# Mutating a nanobody against a Flavobacteriales DUF5640 protein

The target is a DUF5640 domain-containing protein from Flavobacteriales.

Target sequence: MKKRLFYGIFLLMSLFSCERIIDNYWKEQERKNYTSPYMGTWTGTYTGDERGTFTLEVGKSGYIKRVTRTSGTFYEEQSMGCVMHDGTLQQVYSGDSKFMIQGSLRFGKGEWKKEGQRGTWVATRR

Starting nanobody (both chains are numbered sequentially): DVQLVESGGGLVQPGGSLRLSCAASESTFSNFAMAWYRQGPGEQRELVAVIMFTGRALYADSVKGRFTISRDNAKNMVYLLMSNLRPEDTAVYYCNRFESEPWGQGTQVTVSS

Folding the sequences together gives this model.
Amino acid sequence: MKKRLFYGIFLLMSLFSCERIIDNYWKEQERKNYTSPYMGTWTGTYTGDERGTFTLEVGKSGYIKRVTRTSGTFYEEQSMGCVMHDGTLQQVYSGDSKFMIQGSLRFGKGEWKKEGQRGTWVATRR
Amino acid sequence: DVQLVESGGGLVQPGGSLRLSCAASESTFSNFAMAWYRQGPGEQRELVAVIMFTGRALYADSVKGRFTISRDNAKNMVYLLMSNLRPEDTAVYYCNRFESEPWGQGTQVTVSS
Repeated sequence: MKKRLFYGIFLLMSLFSCERIIDNYWKEQERKNYTSPYMGTWTGTYTGDERGTFTLEVGKSGYIKRVTRTSGTFYEEQSMGCVMHDGTLQQVYSGDSKFMIQGSLRFGKGEWKKEGQRGTWVATRR
Repeated sequence: DVQLVESGGGLVQPGGSLRLSCAASESTFSNFAMAWYRQGPGEQRELVAVIMFTGRALYADSVKGRFTISRDNAKNMVYLLMSNLRPEDTAVYYCNRFESEPWGQGTQVTVSS
């Protein structure tokens, strides 16, 4: 039951596309000047099966316009994911490295996963 | 830090077509969402289209069905194909990473008979 409930909940959350958030931002810009409460640059560290640092540059819409990650000599950057109004991260992952983070900027913490590896992260706004 | 050069603007008649180009110099271009914006005379700059690094595109209602954003990651290029152009499409068009600064000089599109 818990495993199937987890898969069901995870699948429903993965259907929540950041493209819909951008679409809503367009509509809100026509009526009101919306700015995400989480706009800004966030700096974090992650630990567990691997350790490293990352940044999230959150735009006015809540879209994450730049994600960077450093682990040893490895470095990657991209724009992927978004921050919901309640601080929940959505679709923050790299297709190339399969690195994914989940959790909340409201609480500044969460989990990460990468092809069988896992751990936790913490972050603060700069 | 990304250098972006817009081109392909010009004078066209209503109903005509233009293809705008945006050349990026940065090798990580393919990892970012890219966007076209426009600014008409005396108007605020507005978002026209966004293309995600996955290739999925989003459009302002005013251009849906007439404009097509696309990208060629091998050449670090973003395009805006504009069809069935109208006088209200007259603007300076800008390319950039979505929600990013700074802005280039843009490329002027003028739709006039």

All structures and binding outcomes here are computed predictions, with no measurements behind them.

## Step 1: A33H

Problem: In the binder's CDR1, Ala33 rests on target Tyr63, and its backbone hydrogen-bonds to target Ser79. Would the A33H variant outcompete the starting design?

Solution: No, it is predicted to lose, so Ala33 stays. No reliable binding pose emerges; the histidine ring may be too bulky beside Tyr63.

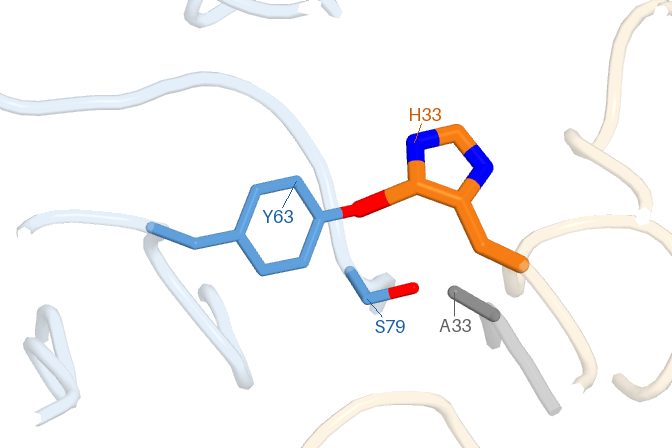
A33H near target Tyr63 and Ser79, with the old side chain gray, the new one orange and target residues blue. Each close-up shows one of several predicted models, with close polar atoms joined by dashes; the description keeps to bonds found in a majority of the models.

## Step 2: L58I

Problem: Leu58, in the binder's CDR2, touches target Glu19, Ile22 and Trp26. Does L58I outperform the current lead at binding?

Solution: No, they are predicted to perform alike, and Leu58 stays. Isoleucine meets the same helix residues, probably because its size and hydrophobicity are similar.

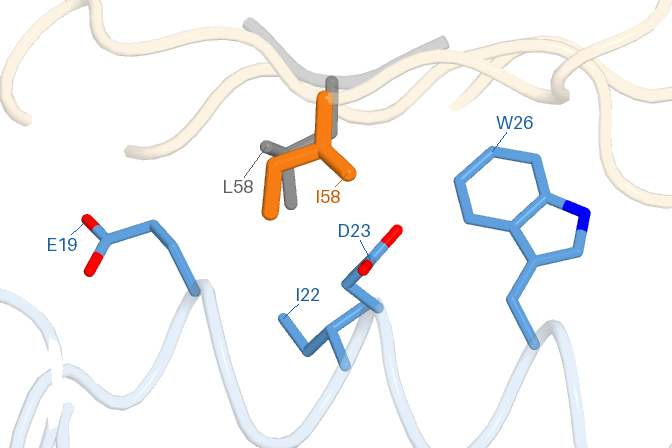
L58I beside target Glu19, Ile22, Asp23 and Trp26.

## Step 3: R56L

Problem: Binder Arg56, in CDR2, lies against target Glu19. Does R56L favor binding or disfavor it?

Solution: It strongly disfavors predicted binding and is dropped. The complex cannot be modelled with confidence. Removing a positive charge near Glu19 might matter, but so might leucine's shape.

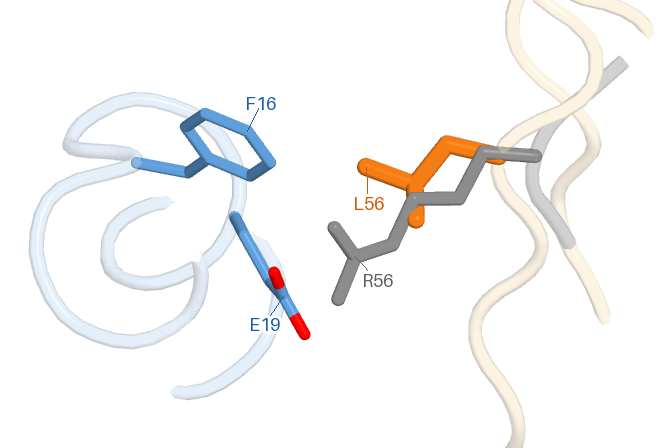
R56L with target Phe16 and Glu19.

## Step 4: N31R

Problem: Binder Asn31, in CDR1, touches target Gln78 and hydrogen-bonds to the backbones of target Glu77 and Ser79. Is N31R beneficial, detrimental or neutral?

Solution: Neutral, by prediction, so Asn31 remains. Arginine loses the Glu77 bond but forms a salt bridge with target Asp96, perhaps an even trade.

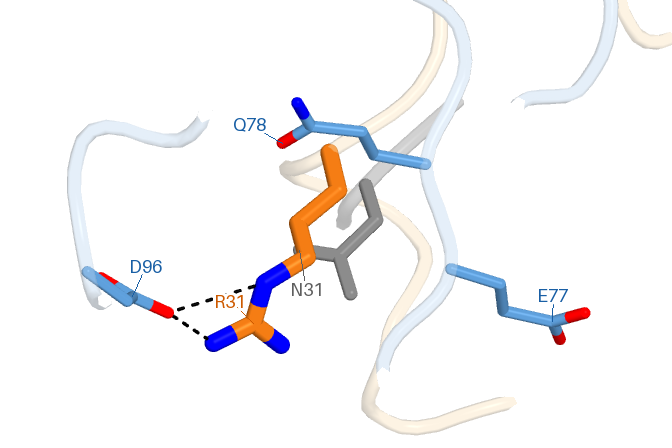
N31R among target Glu77, Gln78 and Asp96.

## Step 5: F98A and E99D

Problem: In the binder's CDR3, Phe98 sits against target Ile22 and Tyr63, while Glu99 hydrogen-bonds to target Lys60, Ser61 and Lys65. Should I prioritize F98A with E99D?

Solution: No, deprioritize the pair; predicted binding falls sharply. No dependable pose remains. Losing the ring and shortening the acid could each hurt, and this step cannot separate them.

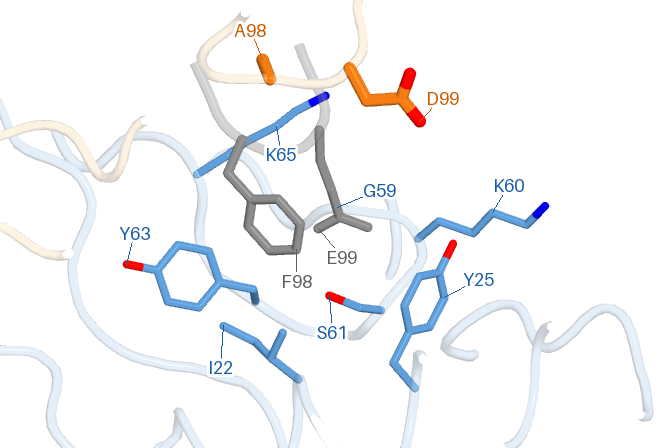
F98A and E99D laid onto the earlier design's pose, near target Ile22, Lys60, Ser61, Tyr63 and Lys65.

## Step 6: F53N

Problem: Binder Phe53, in CDR2, leans on target Ser79 and Met80. Is binding increased, decreased or unchanged by F53N?

Solution: Predicted binding is greatly increased, and this variant becomes the current lead. Asn53 hydrogen-bonds to the backbone of Ser79, suggesting that this target loop prefers a polar partner to a hydrophobic ring.

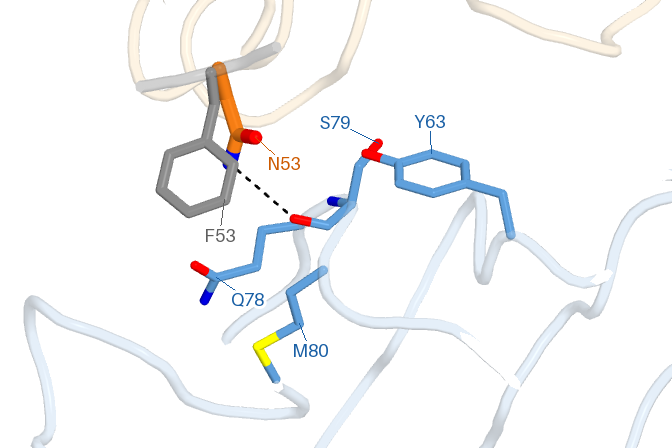
F53N beside target Tyr63, Gln78, Ser79 and Met80.

## Step 7: R56P

Problem: In the current lead, binder Arg56 forms a salt bridge with target Glu19. Would the R56P variant outcompete it?

Solution: Plausibly not; they look evenly matched in the prediction, and the lead is unchanged. Proline touches Glu19 without the bridge. The charge thus seems dispensable here, and the contacts leave leucine's earlier loss unexplained.

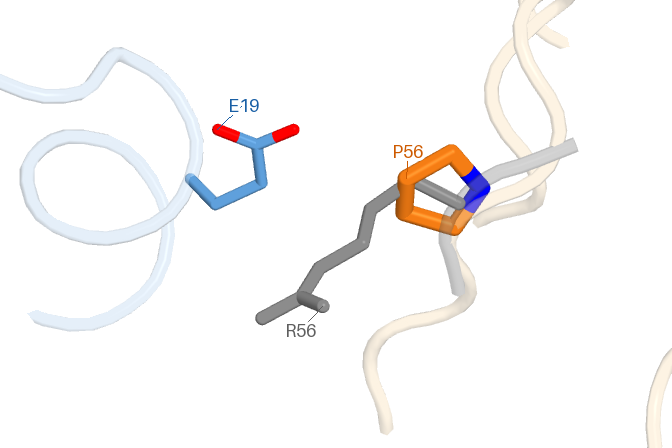
R56P next to target Glu19.

## Step 8: M52F and R56P

Problem: In the binder's CDR2, Met52 contacts target Ile22 and Tyr63, and Arg56 pairs with target Glu19. Does M52F with R56P outperform the current lead?

Solution: Yes, it is predicted to bind better, and both mutations carry forward. Phe52 keeps methionine's contacts and adds Glu19, which Pro56 only grazes. Since R56P alone is neutral, the gain probably comes from the ring filling this space more fully, at least alongside proline.

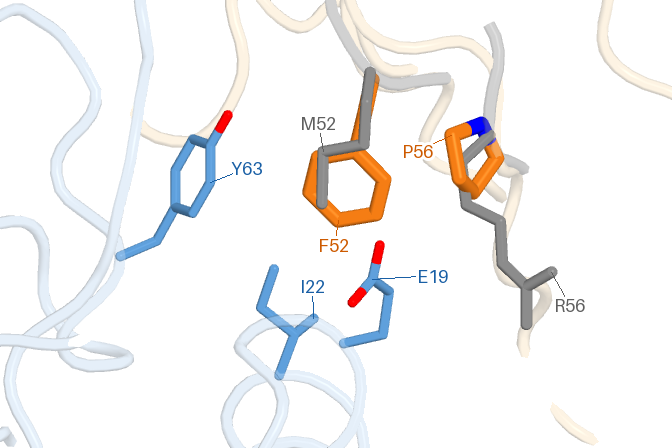
M52F and R56P with target Glu19, Ile22 and Tyr63.

## Step 9: L58F

Problem: Binder Leu58 now nestles against target Ile22 and Trp26. Does L58F favor binding or disfavor it?

Solution: It disfavors modelled binding, so Leu58 stays. Phe58 contacts target Glu19 and Asp23 instead. The larger ring apparently fits poorly, exchanging hydrophobic neighbors for acidic ones.

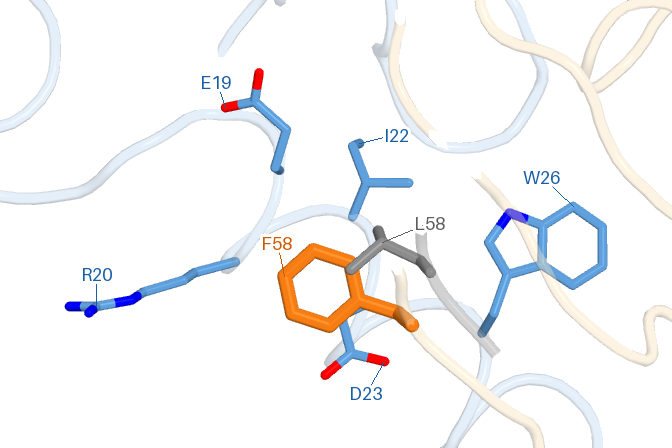
L58F among target Glu19, Arg20, Ile22, Asp23 and Trp26.

## Step 10: F32I and F98L

Problem: Binder Phe32, in CDR1, lies across target Arg66, Glu77 and Gln78; binder Phe98 meets target Ile22 and Tyr63. Is F32I with F98L beneficial, detrimental or neutral?

Solution: Highly detrimental, by prediction, and neither is kept. Ile32 loses Glu77, which binder Thr28 picks up, while Leu98 retains both partners. Flat rings may cover these surfaces better than branched chains, though neither mutation can be singled out.

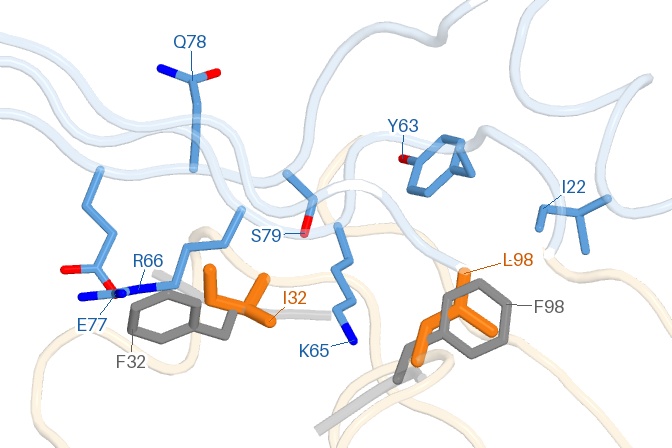
F32I and F98L near target Ile22, Tyr63, Arg66, Glu77 and Gln78.

## Step 11: N31Y

Problem: Binder Asn31 still touches target Gln78 and bonds to the backbone on either side of it. Should I prioritize N31Y?

Solution: No, set it aside; expected binding falls. Tyrosine keeps the contacts with target Gln78 and Ser79 but loses the Glu77 hydrogen bond. Unlike arginine, it gains no salt bridge, which may explain the difference.

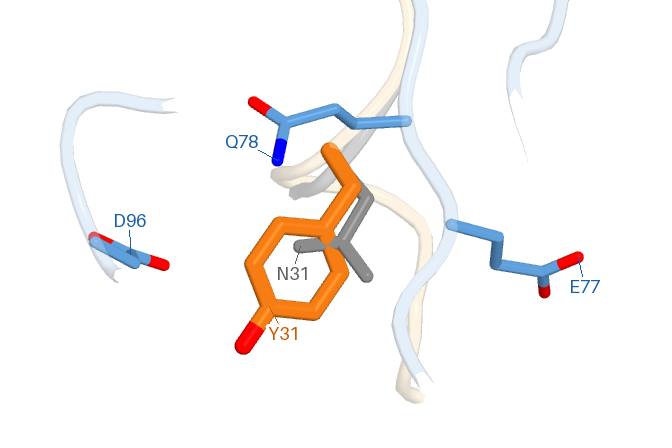
N31Y with target Glu77, Gln78 and Asp96.

## Step 12: F98D

Problem: Binder Phe98 spans target Ile22 and Tyr63. Does F98D leave binding increased, decreased or unchanged?

Solution: Computed binding is greatly decreased, and Phe98 stays. The variant finds no convincing pose. A short, charged side chain is probably a poor substitute for a ring on this hydrophobic patch.

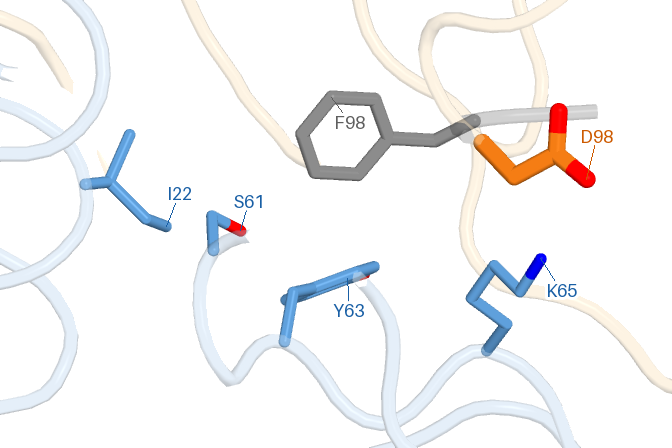
F98D near target Ile22, Ser61, Tyr63 and Lys65.

## Step 13: A33T

Problem: Binder Ala33 touches target Tyr63 and bonds through its backbone to target Ser79. Would the A33T variant outcompete the current lead?

Solution: Yes, the prediction suggests it would, and it takes the lead. Thr33 preserves both contacts and adds a hydrogen bond to Tyr63. Threonine seems compact enough to bring a polar group where histidine does not fit.

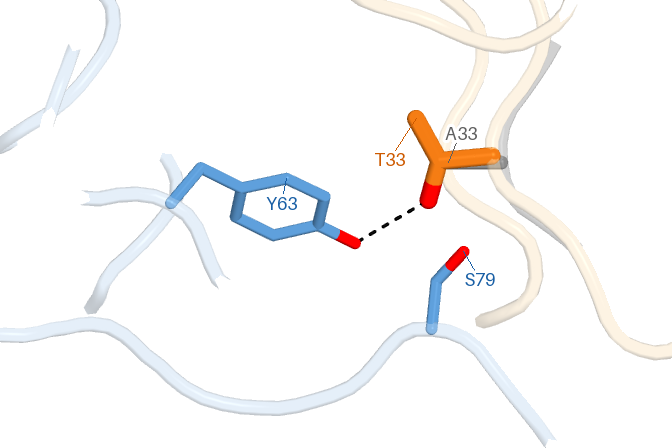
A33T beside target Tyr63 and Ser79.

## Step 14: P56Y and F98P

Problem: Binder Pro56 contacts target Glu19, and binder Phe98 covers target Ile22 and Tyr63. Does P56Y with F98P outperform the current lead?

Solution: No, it is predicted to underperform badly and is discarded. Its placement on the target is uncertain. Losing Phe98 is a plausible cause, given step 12, but Tyr56 may contribute.

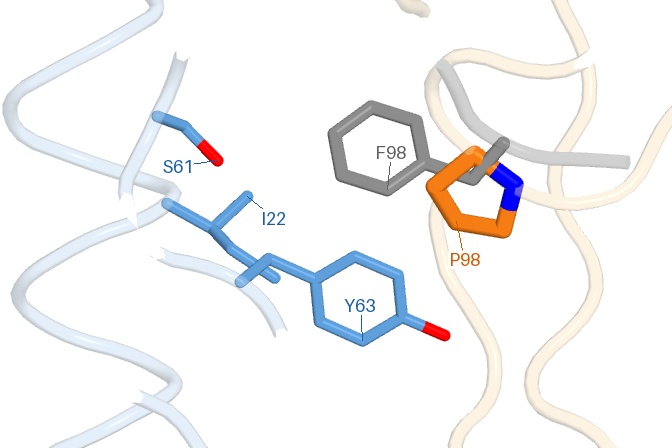
F98P with target Ile22, Ser61 and Tyr63.

## Step 15: L58N and S100R

Problem: Binder Leu58 contacts target Ile22, Asp23 and Trp26, while Ser100 in CDR3 just brushes target Lys65. Does L58N with S100R favor binding or disfavor it?

Solution: The pair strongly disfavors predicted binding and is dropped. Asn58 hydrogen-bonds to Asp23 and keeps Trp26 but loses Ile22; Arg100 approaches target Arg66. Reduced hydrophobic contact, repulsion between positive charges, or both could be responsible.

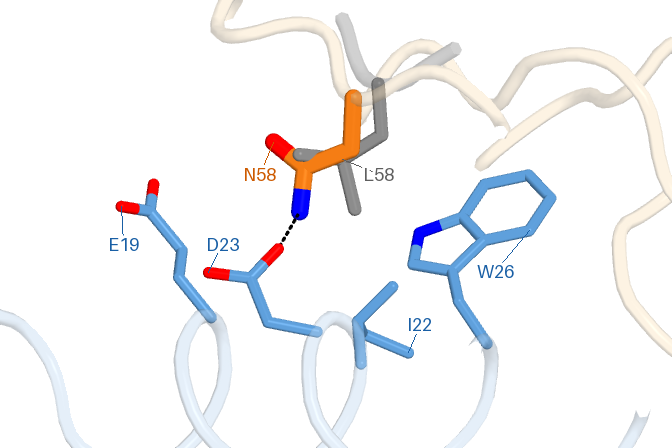
L58N beside target Glu19, Ile22, Asp23 and Trp26.

## Step 16: N53D

Problem: Binder Asn53 hydrogen-bonds to the backbone of target Ser79. Which label fits N53D: beneficial, detrimental or neutral?

Solution: Severely detrimental in the prediction, so Asn53 stays. Aspartate loses the bond and only skims target Tyr63, Gln78 and Ser79. The site likely needs a hydrogen-bond donor, which asparagine's amide supplies and a carboxylate lacks.

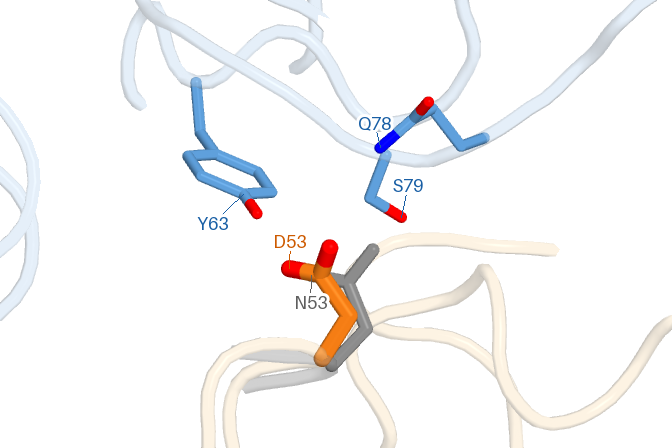
N53D near target Tyr63, Gln78 and Ser79.

## What this target wants from a binder

The best design carries A33T, M52F, F53N and R56P. It has a confidently modelled interface and is predicted to bind far better than the starting nanobody.

Final sequence: DVQLVESGGGLVQPGGSLRLSCAASESTFSNFTMAWYRQGPGEQRELVAVIFNTGPALYADSVKGRFTISRDNAKNMVYLLMSNLRPEDTAVYYCNRFESEPWGQGTQVTVSS

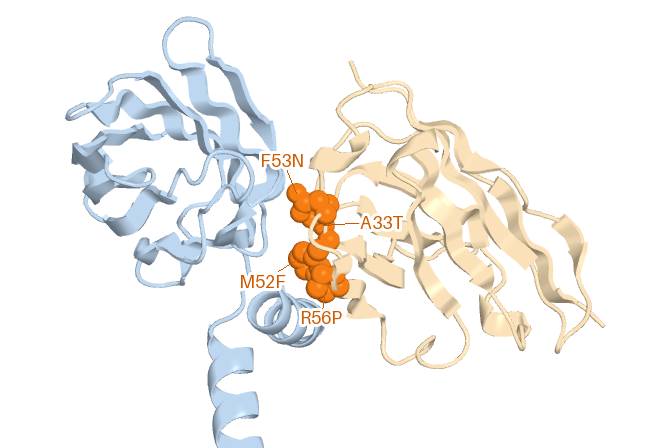
The final complex, with the target pale blue, the binder pale orange and the mutated side chains as orange spheres.

The predictions favor aromatic rings at binder positions 52 and 98, against target Ile22 and Tyr63, and leucine or isoleucine at 58, beside target Trp26. They also favor compact hydrogen-bonding residues: binder Thr33 for target Tyr63, and binder Asn53 and Asn31 for the target backbone at Ser79 and Glu77. Arginine is tolerated at binder position 31, and either arginine or proline at 56. Binder Phe32 and Glu99 contact the target extensively and seem worth keeping, though neither is tested alone.

In the binder, the predictions argue against aspartate at 53 or 98, leucine at 56, and bulky rings at 31, 33, 53 or 58. A positive charge at 100, near target Arg66, is also suspect, although that evidence comes only from a paired mutation.